The target is acyl carrier protein: MDELKQIFSSVTGMKVEDINDNISRDNNDDVWDSFAHLMLISEIEDKLKIKFTMEEVEGIRNFKQLNDIAAKKRG

The starting binder is a nanobody: QVQLVESGGGLVQAGGSLRLSCAASGFTNPYAIFWWYRQAPGKEREWVAAIVSVGTTTWYADSVKGRFTISRDNAKNTVYLQMNSLKPEDTAVYYCNVEIRESPGPTVEYWGQGTQVTVSA

Computed backbone of the complex, before any changes:
């Protein structure tokens, strides 16, 4: 939970306190662009020991989706 | 100043192996995406493999999955492409590319000069 926000903050530069479920690749395209998205996926996979499918990587558009999918995979 | 130096290209018979290296210098940002591209004569440059500088995630074009492996050594700031089971259609100039964000805004890409790989039938 906080770990995911810390990773997100580290990759995007967004302050942890500003990260919420409504943060999206559409409304924050300057910091959550394709480059940042790939970095974020790779960091999450490594630190949380999970794997995303390519469909999930392409389909994750906001923090709620990211958090929900990551939590489900951690099990 | 960002510089990429490729090495390891050459002539090899079909079924053989080569290992390409890309030594990078001139940047301090820990977040980078390294790409290998290739361009065969008369064809468009195409993406082959990618690795991010952090974590463990790699990506491969379908044409090379299972045969090529991208890896990195962060201490040497070097990326490798291990090419196994080479086919004549893998013949191309192989380019290393790094994508980084040096300043707020869009990323910047830097290219190496390329290294020739020739696979004989």
């Amino acid at each position: 939970m906080d770990e995911l926000k810390q990773i997100f903050s580290s990759v995007t530069g967004m302050k942890v306190e500003d990260i919420n479920d409504n943060i999206s690749r559409d409304n924050n395209d300057d910091v959550w662009d394709s480059f940042a998205h790939l970095m974020l996926i790779s960091e999450i996979e490594d630190k949380l020991k999970i794997k995303f499918t390519m469909e999930e990587v392409e389909g994750i558009r906001n923090f709620k989706q990211l958090n929900d999918i990551a939590a489900k995979k951690r099990g | 100043q960002v510089q990429l130096v490729e090495s390891g290209g050459g002539l090899v018979q079909a079924g053989g192996s080569l290992r390409l290296s890309c030594a990078a210098s001139g940047f301090t940002n820990p977040y980078a995406i390294f790409w290998w591209y290739r361009q065969a004569p008369g064809k468009e440059r195409e993406w082959v493999a990618a690795i991010v500088s952090v974590g463990t995630t790699t990506w491969y074009a379908d044409s090379v999955k299972g045969r090529f492996t991208i890896s990195r050594d962060n201490a040497k700031n070097t990326v490798y492409l291990q090419m196994n089971s080479l086919k004549p259609e893998d013949t191309a100039v192989y380019y290393c590319n790094v994508e980084i964000r040096e300043s707020p805004g869009p990323t910047v890409e830097y290219w190496g000069q390329g290294t020739q790989v020739t696979v004989s039938a």

The site is largely helical, with the target's hydrophobic F35, L38 and M39 flanked by acidic D33 and by polar S42, E45 and D46. All three of the nanobody's binding loops, CDR1 to CDR3, reach it. Numbering is sequential along each chain, not by an antibody scheme.

Every edit is to the binder, and each mutant is compared with the baseline, the best design so far. All structures and outcomes here are computed predictions, untested by experiment.

## Position 99

Does E to Y at position 99 improve binding?

Prediction: No, it makes binding worse. The binder's E99, in CDR3, rests against the target's F35. Tyrosine might seem a natural partner for that ring, but the mutant cannot be placed reliably, so no contacts explain the loss.

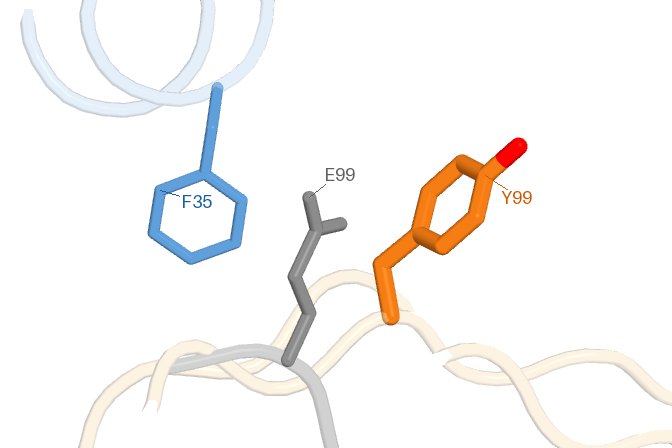
E to Y at position 99 is shown near target F35, with the old side chain gray, the new one orange and the target blue. Here and below, any dashes link polar atoms that lie close in one sampled model; the text follows the consensus of the predictions, so the two can differ.

## Positions 57 and 99

Suppose we change T to S at position 57 and E to W at position 99. Is that an upgrade?

Prediction: Yes, a large upgrade, and both edits enter the baseline. W99 lies against the target's S34 as well as F35, plausibly covering more surface than glutamate. In CDR2, S57 keeps threonine's side-chain hydrogen bonds to target S42 and E45, though binder positions 54 and 57 lose their backbone bonds to S42. This mutant alone cannot apportion the credit.

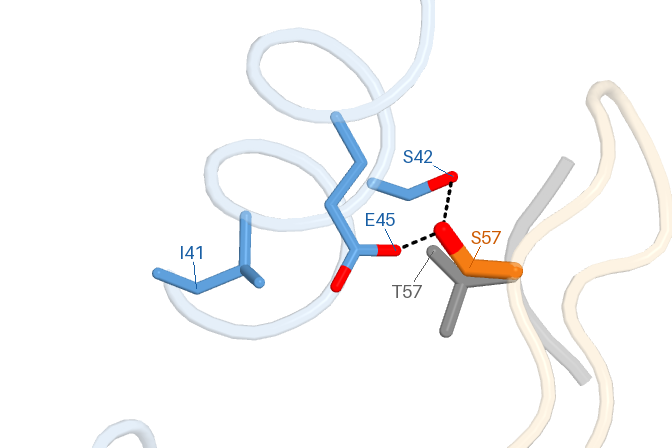
T to S at position 57 is shown with target I41, S42 and E45.

## Position 53

How does S to V at position 53 stack up against the baseline?

Prediction: Ahead of it, so V53 is kept. Neither residue makes lasting contact with the target, leaving the gain unexplained, although valine may help shape CDR2.

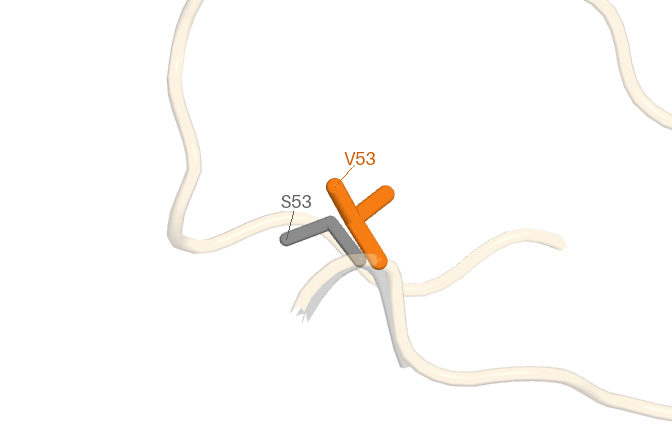
S to V at position 53 is shown, with no target residue near enough to draw.

## Position 101

In what direction, if any, does R to F at position 101 move binding?

Prediction: Sharply downward. R101, in CDR3, forms a salt bridge with the target's D33 and leans on F35. The mutant has no dependable pose, perhaps because phenylalanine cannot replace the charge pairing.

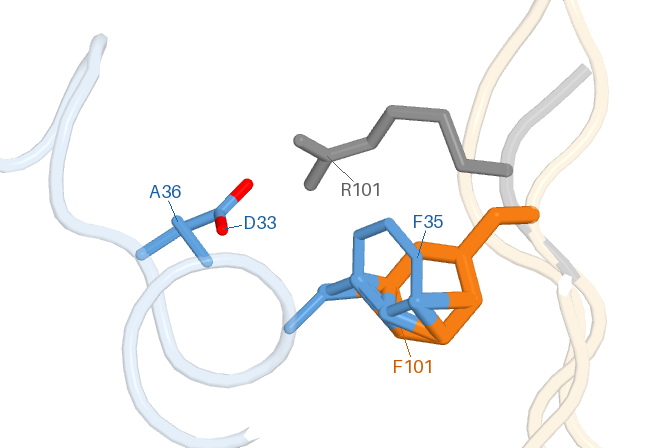
R to F at position 101 is shown with target D33, F35 and A36.

## Positions 55 and 101

Do G to D at position 55 and R to S at position 101 improve binding?

Prediction: No, they make it far worse, and no convincing complex emerges. Serine cannot form arginine's salt bridge, while aspartate puts a negative charge where glycine grazes the target's acidic D46. Either could hurt.

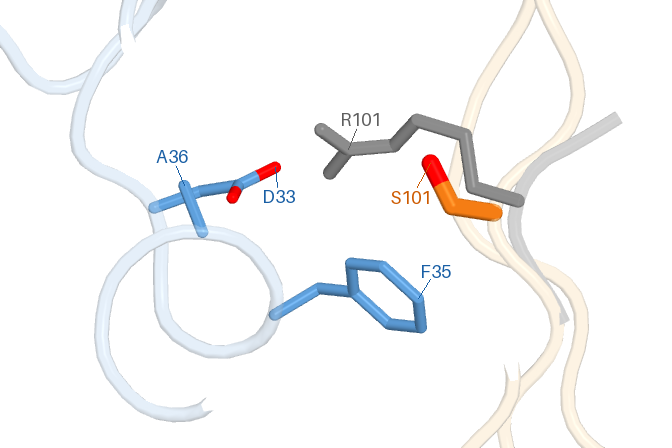
R to S at position 101 is laid onto the baseline's pose beside target D33, F35 and A36.

## Positions 31 and 56

Suppose we change Y to A at position 31 and T to S at position 56. Is that an upgrade?

Prediction: Yes, an upgrade, and both carry forward. A31, in CDR1, still touches the target's F35, and S56 preserves the backbone and side-chain hydrogen bonds to target D46. Smaller residues apparently suffice, but the unchanged contacts do not explain the gain.

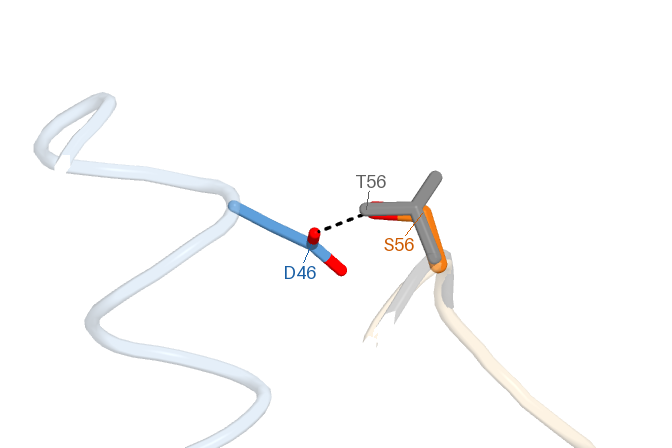
T to S at position 56 is shown with target D46.

## Positions 33 and 99

How does a mutant with I to M at position 33 and W to T at position 99 compare with the baseline?

Prediction: Far behind it. M33 keeps isoleucine's contacts with target L38 and M39 but loses F35. The baseline's W99 now spans target S34, F35 and L38, whereas threonine reaches only F35. The binder's W59 also loses a hydrogen bond to the backbone of target F52.

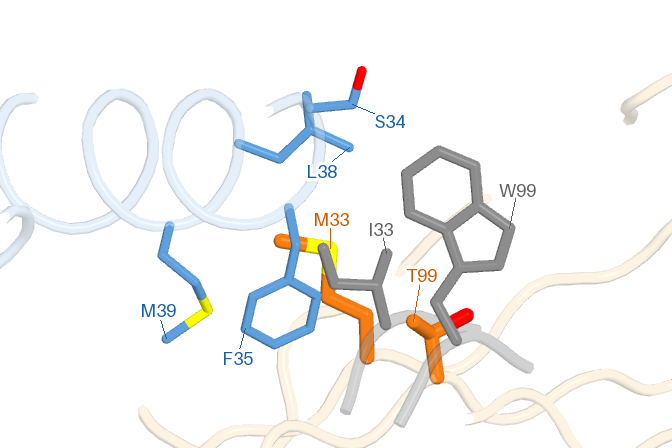
I to M at position 33 and W to T at position 99 are shown with target S34, F35, L38 and M39.

## Positions 54 and 106

Which way, if any, do V to I at position 54 and P to L at position 106 move binding?

Prediction: Neither way; it stays about put, and the baseline stands. V54 only brushes the target's S42, and isoleucine adds just a glancing touch on M39. Neither residue at 106 holds a target contact, so both edits seem peripheral.

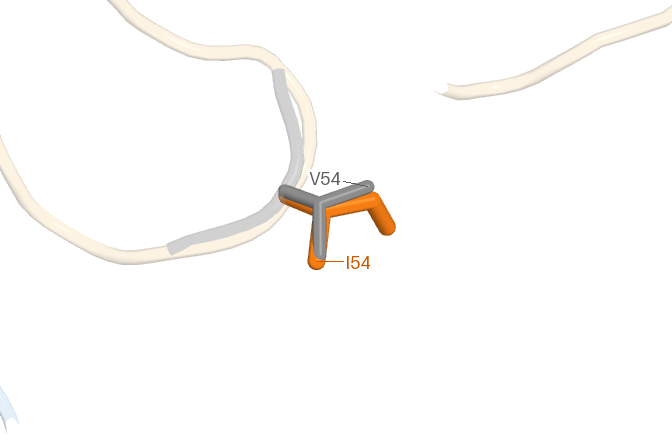
V to I at position 54 is shown, with no target residue close enough to include.

## Position 101 again

Does R to F at position 101 improve binding now that the baseline carries A31 and S56?

Prediction: No, it makes binding far worse. Arginine's salt bridge to target D33 is again forfeited, and the mutant's placement is again uncertain. An aromatic ring near target F35 appears to be poor compensation.

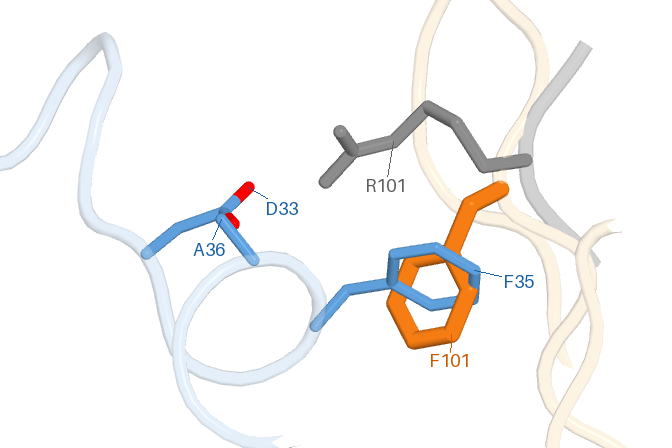
R to F at position 101 is laid onto the baseline's pose beside target D33, F35 and A36.

## Positions 55 and 107

Suppose we change G to N at position 55 and T to V at position 107. Is that an upgrade?

Prediction: No, more of a wash, and neither is kept. N55 gains hydrogen bonds to the target's S42 and E43, but binder S56 loses its bonds to D46, and binder S57 its bond to S42. The gains and losses may cancel. V107 meets target F35 as threonine does.

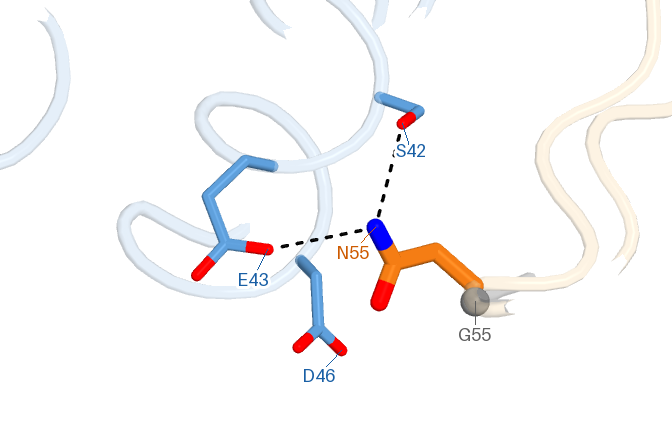
G to N at position 55 is shown with target S42, E43 and D46.

## Position 107

How does T to V at position 107 alone stack up against the baseline?

Prediction: Roughly level, so T107 stays. These similarly shaped side chains both sit against the target's F35, suggesting that threonine's hydroxyl matters little here.

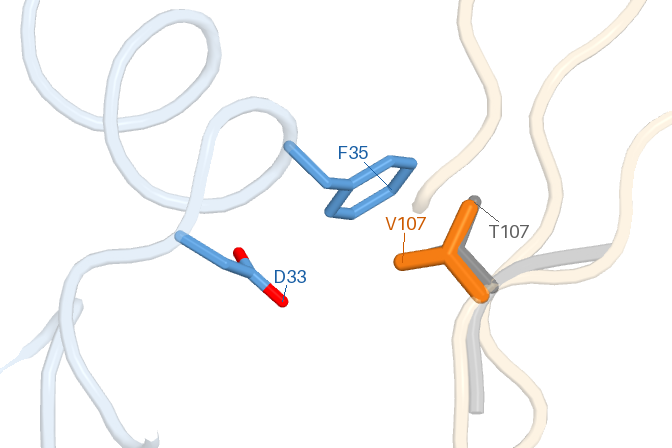
T to V at position 107 is shown with target D33 and F35.

## Positions 33 and 59

In what direction, if any, do I to M at position 33 and W to Y at position 59 move binding?

Prediction: Steeply downward, with no trustworthy pose. In the baseline, I33 covers the target's F35, L38 and M39, while W59 touches target M54 and bonds to the F52 backbone. Tyrosine may miss tryptophan's geometry, but its effect cannot be separated from methionine's.

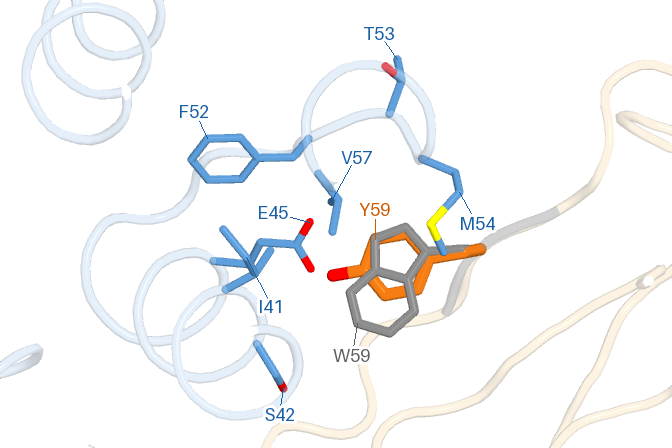
W to Y at position 59 is laid onto the baseline's pose among target I41, S42, E45, F52, T53, M54 and V57.

## Positions 31 and 99

Do A to R at position 31 and W to E at position 99 improve binding?

Prediction: No, they make it worse. R31 trades contact with target F35 for a hydrogen bond to the backbone of target S10. E99 retains only F35 of tryptophan's partners, and the binder's W59 loses its bond to F52. Glutamate probably suits this hydrophobic patch less well.

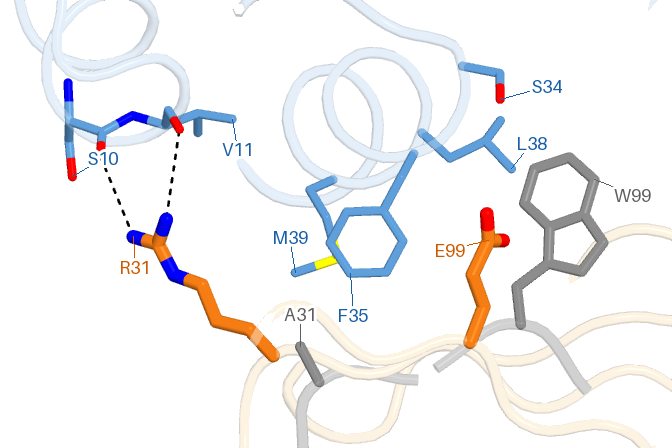
A to R at position 31 and W to E at position 99 are shown with target S10, V11, S34, F35, L38 and M39.

## Positions 59 and 101

Suppose we change W to M at position 59 and R to M at position 101. Is that an upgrade?

Prediction: No, a large downgrade, without a reliable bound arrangement. Methionine can supply neither tryptophan's hydrogen bond to target F52 nor arginine's charge for target D33. Either loss, or both, could be responsible.

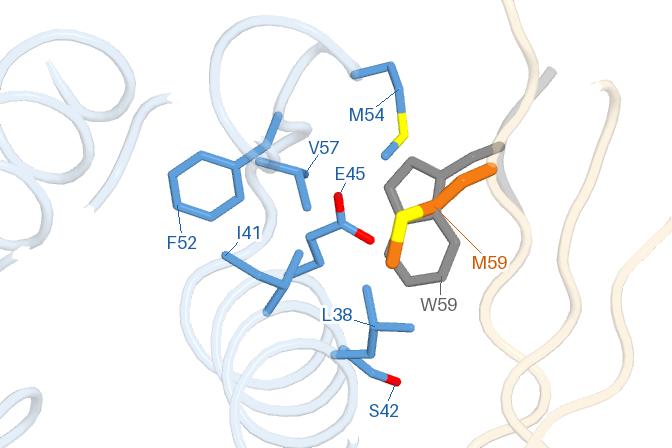
W to M at position 59 is shown with target L38, I41, S42, E45, F52, M54 and V57.

## Position 99 again

How does W to A at position 99 compare with the baseline?

Prediction: Far behind it. Alanine touches the target's F35 but gives up S34 and L38, and the bond from binder W59 to target F52 disappears. This single edit isolates W99, whose broad ring seems both to cover the helix and to steady neighbouring contacts.

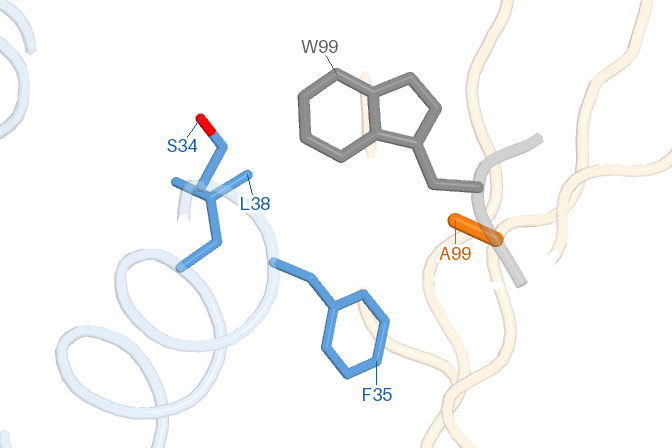
W to A at position 99 is shown with target S34, F35 and L38.

## Position 33

Which way, if any, does I to M at position 33 alone move binding?

Prediction: Sharply downward. Methionine still meets the target's L38 and M39 but loses F35. Both side chains are hydrophobic, so isoleucine's branched shape is probably what matters.

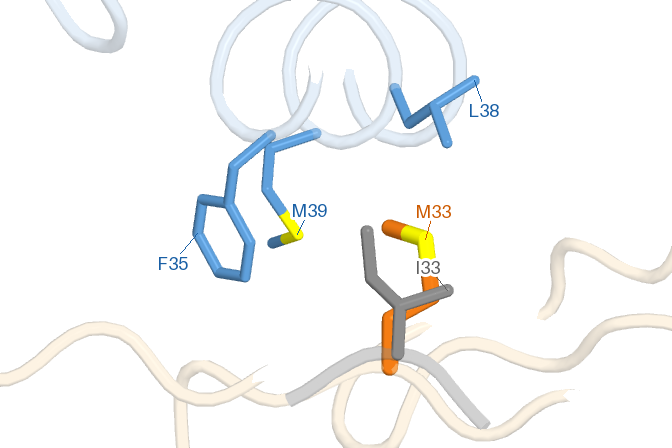
I to M at position 33 is shown with target F35, L38 and M39.

## What the target wants

The best design, predicted to bind far better than the start, carries Y to A at position 31, S to V at 53, T to S at 56 and 57, and E to W at 99.

Its sequence is: QVQLVESGGGLVQAGGSLRLSCAASGFTNPAAIFWWYRQAPGKEREWVAAIVVVGSSTWYADSVKGRFTISRDNAKNTVYLQMNSLKPEDTAVYYCNVWIRESPGPTVEYWGQGTQVTVSA

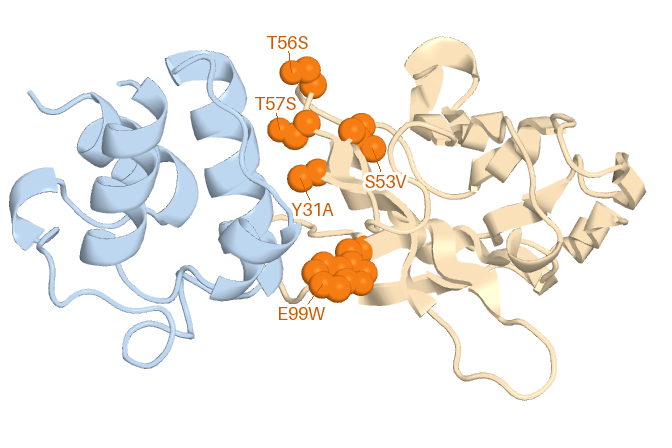
The final complex shows the target pale blue, the binder pale orange and the side chains that differ from the start as orange spheres.

The predictions favor a binder that covers the target's F35 and L38 with branched I33 and broad W99, and pairs positive R101 with target D33. They also favor keeping W59 by target F52 and M54, though it is never edited alone. Small hydroxyl side chains at binder positions 56 and 57 suit the target's S42, E45 and D46. Alanine suffices at 31, and valine helps at 53 without steady contact.

Binder positions 54, 55, 106 and 107 tolerate some change without predicted gain. The edits to avoid are methionine at 33, removal of the charge at 101, and smaller side chains at 99, where even aromatic tyrosine falls behind the original glutamate.